Engineer: The target is an archaeal resolvase, possibly just one domain of it: MPRSYSIGEFADELGVHPQTVKRWCRNDDLDYTRTPGGERRIPHRELRRLAGDTRPTDRVALYARVSSHGQKDNGDLDHQLDRLTDYAHDHGWSVENTYTDVGSGLNEDRRGLNSLLDDLQEADYGRILVTYEDRLTRFGSSYLKRYFDCYGVTVTVIEDETDKSAQEELVDDLIKLVASFSGKLYGMRSSKKQQVVNTVESEVKPDE

The starting binder is a nanobody: EVQLVESGGGLVQAGGSLRLSCVASGITSLSDTMAWYRQPPGNERDWVATISYGRTYYADSVKGRFTVSRDNAKNTLYLQMNSLEPEDTATYYCWDLLRNIWGQGTLVTVSS

Modelled complex:
């Protein structure tokens, strides 16, 4: 959970006098909220902004995903979390949050992934651990990793190879991507539609 | 409805011992990966111990003093805390990592 600071705590973290922090609040140089008792609370993101801080790389969040409720009922999701937890502890890393999904890696309505993305601004972890790269997304993982990098968060993949069930997921996800993309093209002007189709065909063609 | 309820906290003198319990309701079993965290006053939650498939892990600050265990028949997670120090003063939480459910916490106060 993201931390907030009193004036004194914030001053101590930055090595400045509390009067300096009070002045920053008065001058709108620092964001803060107030408790019902009137105490100013400064969000952790302000400490990161002023210190130029990167997120702690020894604090991690776990992300796990299975493609069906059958896989969840078989305990596959729990086994992913176990492997991620063991990896974190073996490296001396603290687990700060977990995020899980049941569904395709192409599904944009993924509550666990959406929660992970929503939490990034205030997150107190510097790594997201996944078993395989395709747990986060099938395509566009480089864009997603760049998004995380903007928040100082890296993705760590702990396994080198995709298992056989992931190959079946890949085929299904490619079919869904093409179907979804085709539906979106019907609403576009013809010149842009052709340009987009050409781009998609170049991206989804298998390597030979 | 799934809930985790911690108990066993209280006031104890430095060097003393406490045993915390975390009982789950609304489910038939705890997840295989469970953890204890603590939140000192005015600070973020800090990791204390993890148990996963019988393997246990401890933060350096509690190694040798704290022991995490579980009783699956009672659906209960335990934290045995020995040789308590004032720095151990915190609200202690159990965490079911798969369900991402936290208990409400139990306060442990260690006086010098």
């Amino acid at each position: 959970m993201p931390r907030s600071y009193s004036i004194g705590e914030f001053a101590d973290e930055l090595g400045v006098h509390p009067q300096t922090v009070k002045r920053w609040c008065r001058n709108d140089d620092l964001d803060y909220t107030r408790t019902p008792g009137g105490e100013r609370r400064i969000p952790h993101r302000e400490l990161r902004r002023l210190a130029g801080d990167t997120r702690p790389t020894d604090r991690v969040a776990l992300y796990a995903r299975v493609s069906s409720h059958g896989q969840k009922d078989n305990g596959d999701l729990d086994h992913q979390l176990d492997r991620l937890t063991d990896y974190a502890h073996d490296h001396g890393w603290s687990v700060e949050n977990t995020y899980t999904d049941v569904g395709s890696g192409l599904n944009e309505d993924r509550r666990g992934l959406n929660s992970l993305l929503d939490d990034l601004q205030e997150a107190d972890y510097g790594r997201i651990l996944v078993t395989y790269e395709d747990r986060l997304t099938r395509f566009g993982s480089s864009y997603l990793k760049r998004y995380f990098d903007c928040y100082g968060v890296t993705v760590t993949v702990i396994e080198d190879e995709t298992d056989k069930s992931a190959q079946e997921e890949l085929v299904d996800d490619l079919i869904k991507l093409v179907a979804s993309f085709s539906g979106k093209l019907y609403g576009m002007r013809s010149s842009k539609k052709q340009q987009v189709v050409n781009t998609v065909e170049s991206e989804v063609k298998p390597d030979e | 409805e799934v809930q985790l309820v911690e108990s066993g906290g209280g006031l104890v003198q430095a060097g003393g011992s406490l045993r915390l319990s975390c009982v789950a309701s609304g489910i038939t079993s705890l997840s295989d990966t469970m953890a204890w965290y603590r939140q000192p006053p005015g600070n973020e939650r800090d990791w204390v111990a993890t148990i996963s498939y019988g393997r246990t892990y401890y933060a350096d600050s509690v190694k040798g003093r704290f022991t995490v265990s579980r009783d699956n028949a009672k659906n209960t997670l335990y934290l045995q805390m020995n040789s308590l120090e004032p720095e151990d003063t915190a609200t202690y939480y159990c965490w079911d990592l798969l369900r991402n459910i936290w208990g409400q916490g139990t306060l442990v106060t260690v006086s010098s």

How does it sit?

Analyst: Every structure and binding change here is a computational prediction rather than an observation. Numbering runs sequentially along each chain, with no antibody scheme. The nanobody covers an acidic target helix, from Leu77 to Asp90, and the neighboring loop and strand. Its CDR1 and CDR2 face the helix, its CDR3 touches both helix and strand, and framework residues line the edge.

Engineer: Does Trp95Asp, in the binder's CDR3, compromise recognition of the target?

Analyst: Yes, predicted recognition is severely compromised. The tryptophan lies against target Val95, Asn97 and Thr98, and with aspartate the nanobody has no reliable placement. A small, charged group probably cannot replace that broad ring.

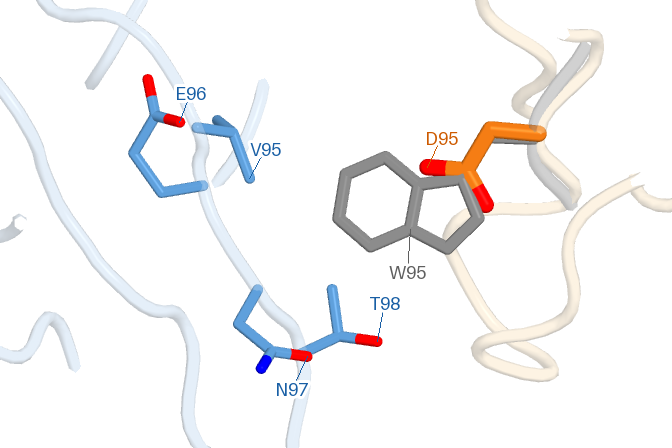
Trp95Asp overlaid on the earlier pose near target Val95, Glu96, Asn97 and Thr98, with the old side chain gray, the new one orange and target residues blue. Throughout, dashed lines are the polar contacts of just the one model drawn; the text follows the consensus of the predictions, so the two can differ.

Engineer: Is binding lower or higher after Arg55Lys in CDR2?

Analyst: Lower, by prediction. The arginine forms salt bridges with target Asp82 and Asp86. Lysine keeps the charge, yet the complex becomes uncertain. In this arrangement, arginine's wider hydrogen-bonding tip may span the aspartates better.

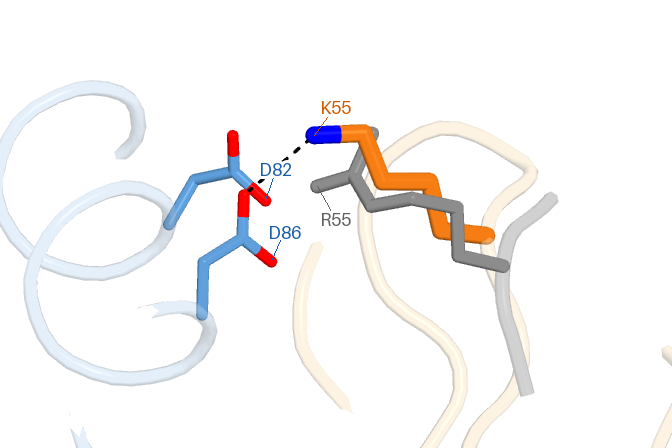
Arg55Lys beside target Asp82 and Asp86.

Engineer: Verdict on Ser52Arg, also in CDR2?

Analyst: Strongly detrimental in the model. The serine hydrogen-bonds to target Asp82, whereas the arginine variant finds no dependable fit. Positive charge looks suitable for an acidic helix, but there is probably too little room for so long a side chain.

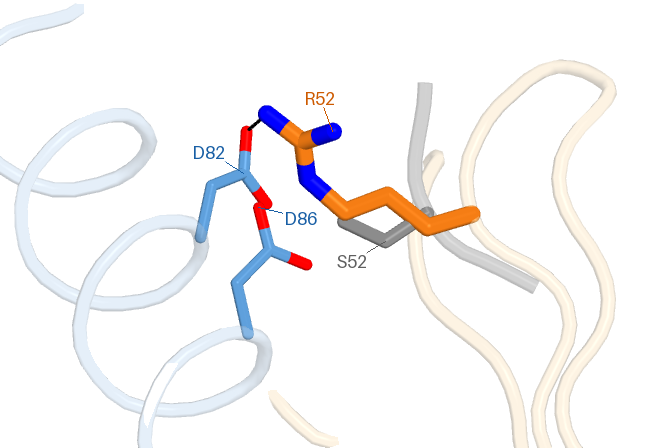
Ser52Arg beside target Asp82 and Asp86.

Engineer: Does Leu97Asn in CDR3 sacrifice binding strength?

Analyst: Yes, predicted strength drops. The leucine rests against target Thr98 and hydrogen-bonds to it through its own backbone. Asparagine could make the same backbone bond, so the uncertain docking that results suggests the nonpolar side chain matters. The starting sequence remains the working design.

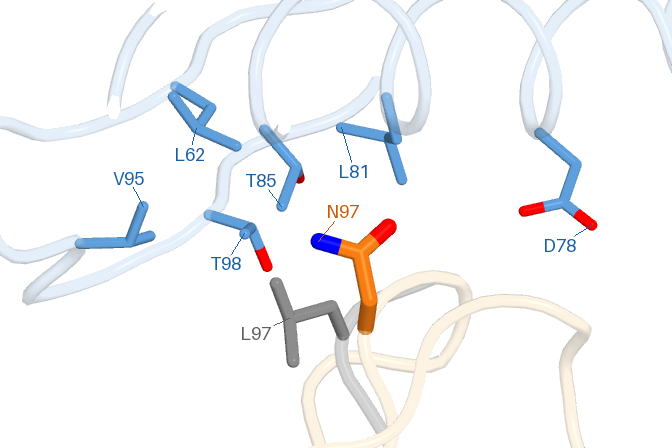
Leu97Asn overlaid on the earlier pose near target Leu62, Asp78, Leu81, Thr85, Val95 and Thr98.

Engineer: Does Ser52Thr compromise recognition?

Analyst: No, predicted recognition improves greatly. Where serine bonds to target Asp82, threonine bonds to Asp86 and nestles against Thr85 and Asp86. Nearby, binder Thr33 gains a hydrogen bond to target Asp82, and binder Arg55 a salt bridge to target Asp90, although binder Tyr53 loses its bond to target His79 and its packing against His79 and Asp82. The added methyl seems to fill a small space while the hydroxyl stays available. This becomes the working design.

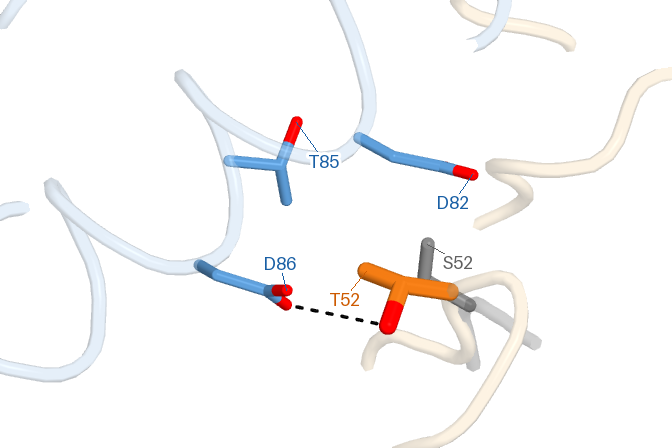
Ser52Thr beside target Asp82, Thr85 and Asp86.

Engineer: Is binding lower or higher after Thr33Ser in CDR1?

Analyst: Higher, as computed. Serine keeps the threonine's hydrogen bond to target Asp82 and its contact with Thr85, and adds a hydrogen bond to Thr85. Binder Asp32 also settles against target Asp82. Removing the methyl may let the hydroxyl turn more freely toward its partners. Ser33 joins Thr52 in the working design.

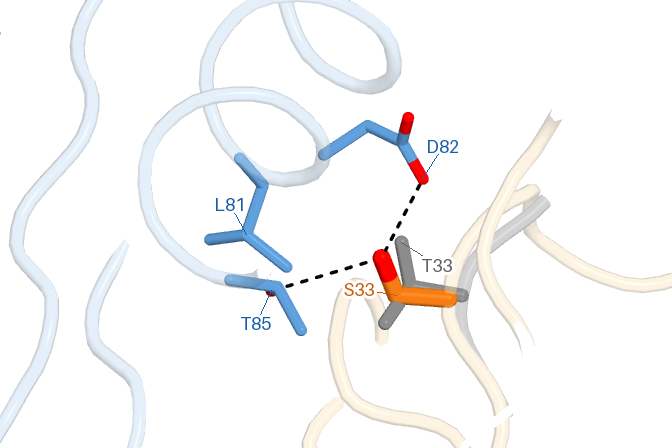
Thr33Ser beside target Leu81, Asp82 and Thr85.

Engineer: Verdict on Tyr57Ser in CDR2?

Analyst: Predicted to be very detrimental. The tyrosine hydrogen-bonds to target Asp86 and lies against Asp86 and His89. With serine, no convincing complex emerges. It still has a hydroxyl, but presumably lacks the reach and the flat surface that the ring supplies.

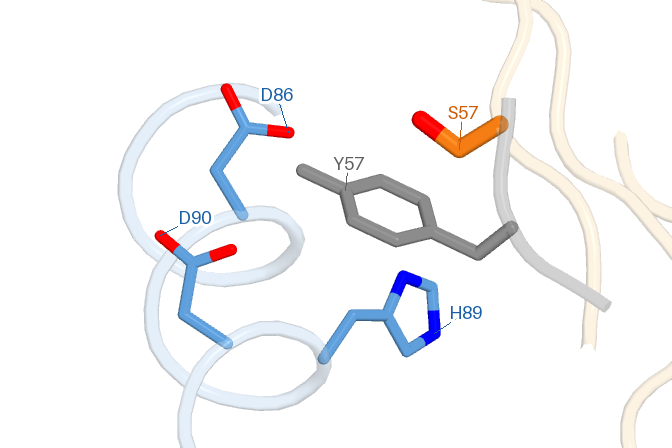
Tyr57Ser beside target Asp86, His89 and Asp90.

Engineer: Does Thr52Tyr sacrifice binding strength?

Analyst: Yes, a great deal of strength is expected to go. The threonine fits against target Thr85 and Asp86 and bonds to the latter, while tyrosine leaves the binder's position unresolved. As with arginine here, crowding is the likely cause.

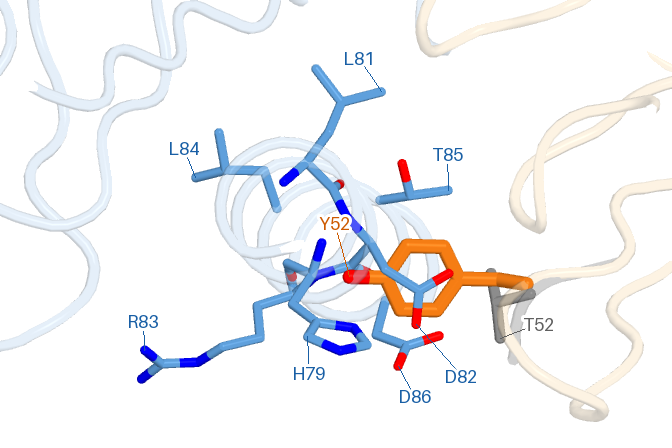
Thr52Tyr overlaid on the earlier pose near target His79, Leu81, Asp82, Arg83, Leu84, Thr85 and Asp86.

Engineer: Does Ser31Tyr in CDR1 compromise recognition?

Analyst: Yes, badly, according to the prediction. The serine only grazes target Asp78. Tyrosine leans on Asp78 and Leu81 and hydrogen-bonds to Asp82 and the backbone of Asp78. However, binder Asp32 loses its backbone bond to target Asp78 and its packing against Asp78 and Asp82, and binder Glu44 comes near the like-charged target Asp124. The ring may win its contacts by displacing its neighbor, so a substitution has to be judged across the whole interface.

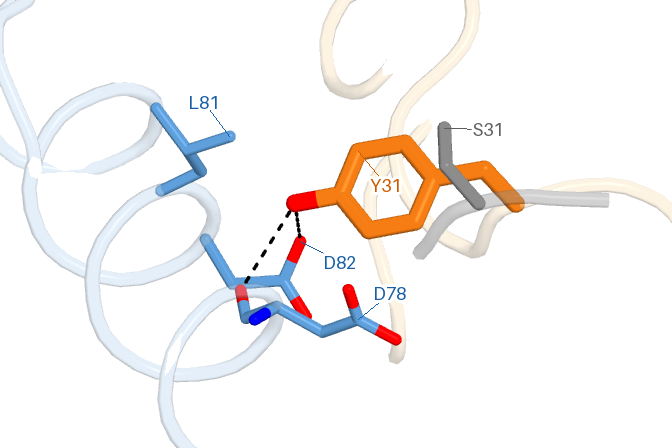
Ser31Tyr beside target Asp78, Leu81 and Asp82.

Engineer: Is binding lower or higher after Leu98Ile in CDR3?

Analyst: Much lower in the model. Leucine touches target Leu77, Asp78 and Leu81, and isoleucine no longer reaches Leu77. Binder Leu97 picks up contact with target Val95, but binder Asp32 again loses its hold on target Asp78 and Asp82. The isomers are similarly hydrophobic, so shape is the likely issue: isoleucine branches closer to the backbone.

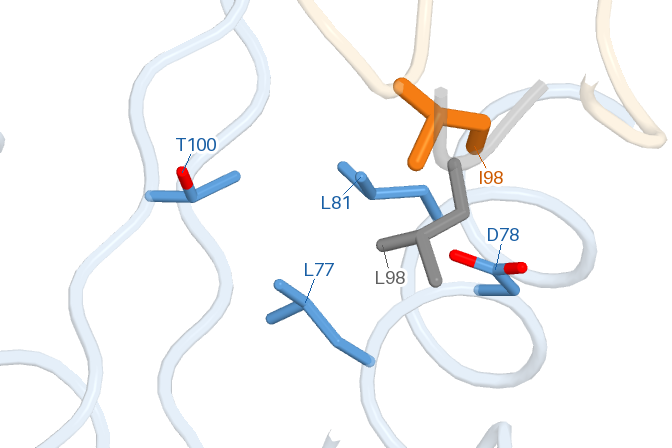
Leu98Ile beside target Leu77, Asp78, Leu81 and Thr100.

Engineer: Verdict on Asp32Tyr in CDR1?

Analyst: Beneficial, by prediction. The aspartate puts negative charge beside target Asp78 and Asp82. Tyrosine removes that charge, preserves the backbone bond to Asp78 and the packing against those aspartates, and adds packing and a hydrogen bond with target His79. Binder Thr52 also gains contact with target Asp82. Reduced repulsion and the new contacts may each help, though this step cannot separate them. The working design now carries Tyr32, Ser33 and Thr52.

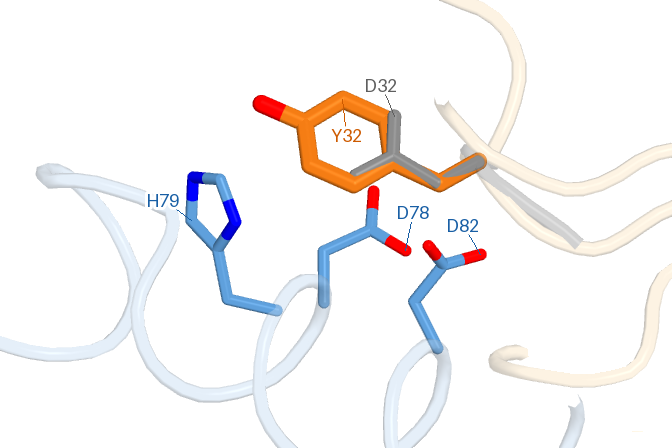
Asp32Tyr beside target Asp78, His79 and Asp82.

Engineer: Does Arg55Asn sacrifice binding strength?

Analyst: No, predicted strength is essentially preserved. By this stage the arginine's salt bridge is with target Asp90. Asparagine gives that up and hydrogen-bonds to target Asp86, while binder Tyr57 gains a bond to target Asp90, which plausibly compensates. So positive charge is not essential here, and the earlier lysine result may reflect geometry in a different background. With no clear gain, the working design keeps Arg55.

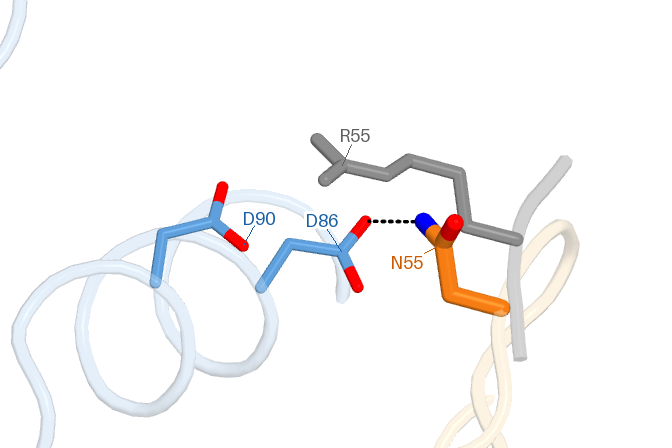
Arg55Asn beside target Asp86 and Asp90.

Engineer: Does Thr52Gln compromise recognition?

Analyst: Yes, modelled recognition falls sharply. Threonine now sits against target Asp82, Thr85 and Asp86, still bonded to Asp86. Glutamine can hydrogen-bond too, but yields no trustworthy arrangement. Arginine, tyrosine and glutamine differ chemically yet are all longer than serine or threonine, which points to a size limit.

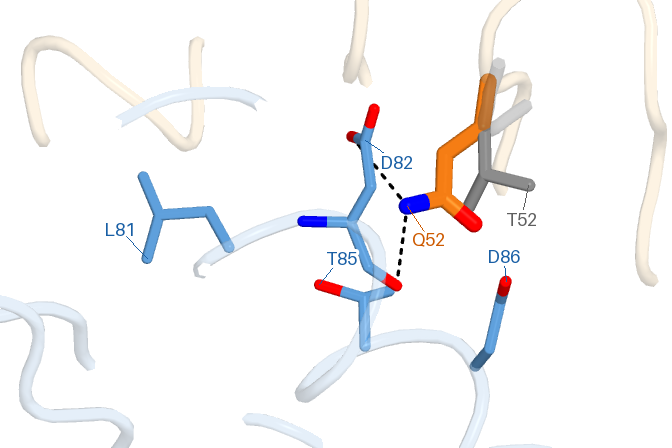
Thr52Gln beside target Leu81, Asp82, Thr85 and Asp86.

Engineer: Is binding lower or higher after Leu97Asp?

Analyst: Predicted to be far lower. The leucine contacts target Thr85 as well as Thr98 and retains its backbone bond to Thr98. With aspartate, the docking is in doubt. Together with the asparagine result, this suggests the spot needs a nonpolar side chain, and burying a charge would probably add to the cost.

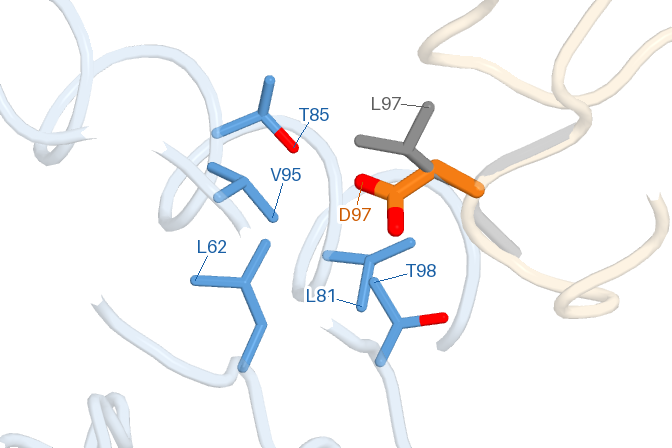
Leu97Asp overlaid on the earlier pose near target Leu62, Leu81, Thr85, Val95 and Thr98.

Engineer: Verdict on Trp95Gly?

Analyst: Highly detrimental, as computed. Tryptophan covers target Val95, Asn97 and Thr98, while glycine makes no lasting contact, and binder Thr52 slips off target Asp82. Glycine brings no charge, so losing the ring probably explains much of the aspartate result too.

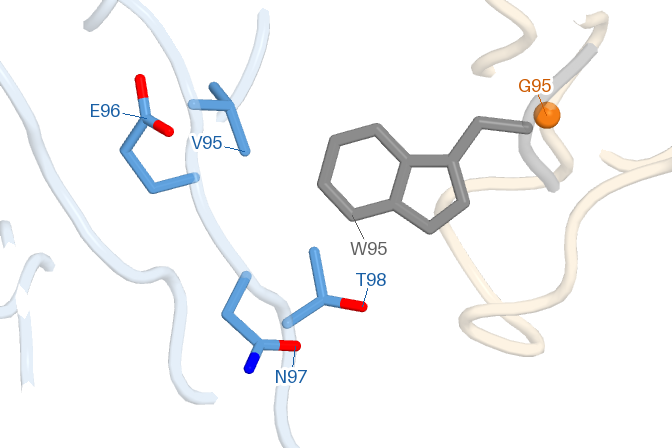
Trp95Gly beside target Val95, Glu96, Asn97 and Thr98.

Engineer: Which design comes out best overall?

Analyst: The one combining Asp32Tyr, Thr33Ser and Ser52Thr. It is predicted to bind far better than the start, and its interface is modelled with confidence: EVQLVESGGGLVQAGGSLRLSCVASGITSLSYSMAWYRQPPGNERDWVATITYGRTYYADSVKGRFTVSRDNAKNTLYLQMNSLEPEDTATYYCWDLLRNIWGQGTLVTVSS

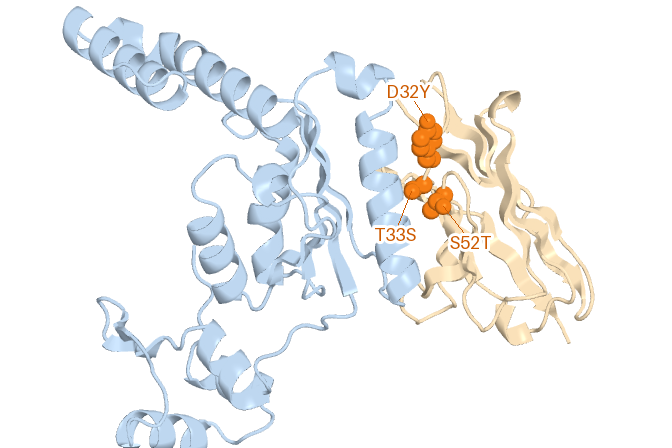
The whole final complex, with the target pale blue, the binder pale orange and the side chains that differ from the start as orange spheres.

Engineer: What does this target want from a binder?

Analyst: Along the target's acidic helix, the predictions favor neutral hydrogen-bonding side chains of the right size. That means small ones at binder positions 33 and 52, where Ser33 meets target Asp82 and Thr85 and Thr52 bonds to target Asp86. They also favor aromatic reach, from binder Tyr32 to target His79 and from binder Tyr57 to target Asp86 and His89. Binder position 55 accepts arginine or asparagine in the later background.

In CDR3 they favor well-shaped hydrophobic residues: Trp95 over target Val95, Asn97 and Thr98, Leu97 against target Thr85 and Thr98, and Leu98 against target Leu77 and Leu81. Binder Tyr37, Trp47, Thr50, Tyr53 and Asn100 also make contacts, but no step tests them.

The predictions argue against long side chains at binder position 52, tyrosine at 31, negative charge at 32, polar replacements at 97 and removing the rings at 57 or 95. Even conservative substitutions need care, since Arg55Lys and Leu98Ile both weaken predicted binding.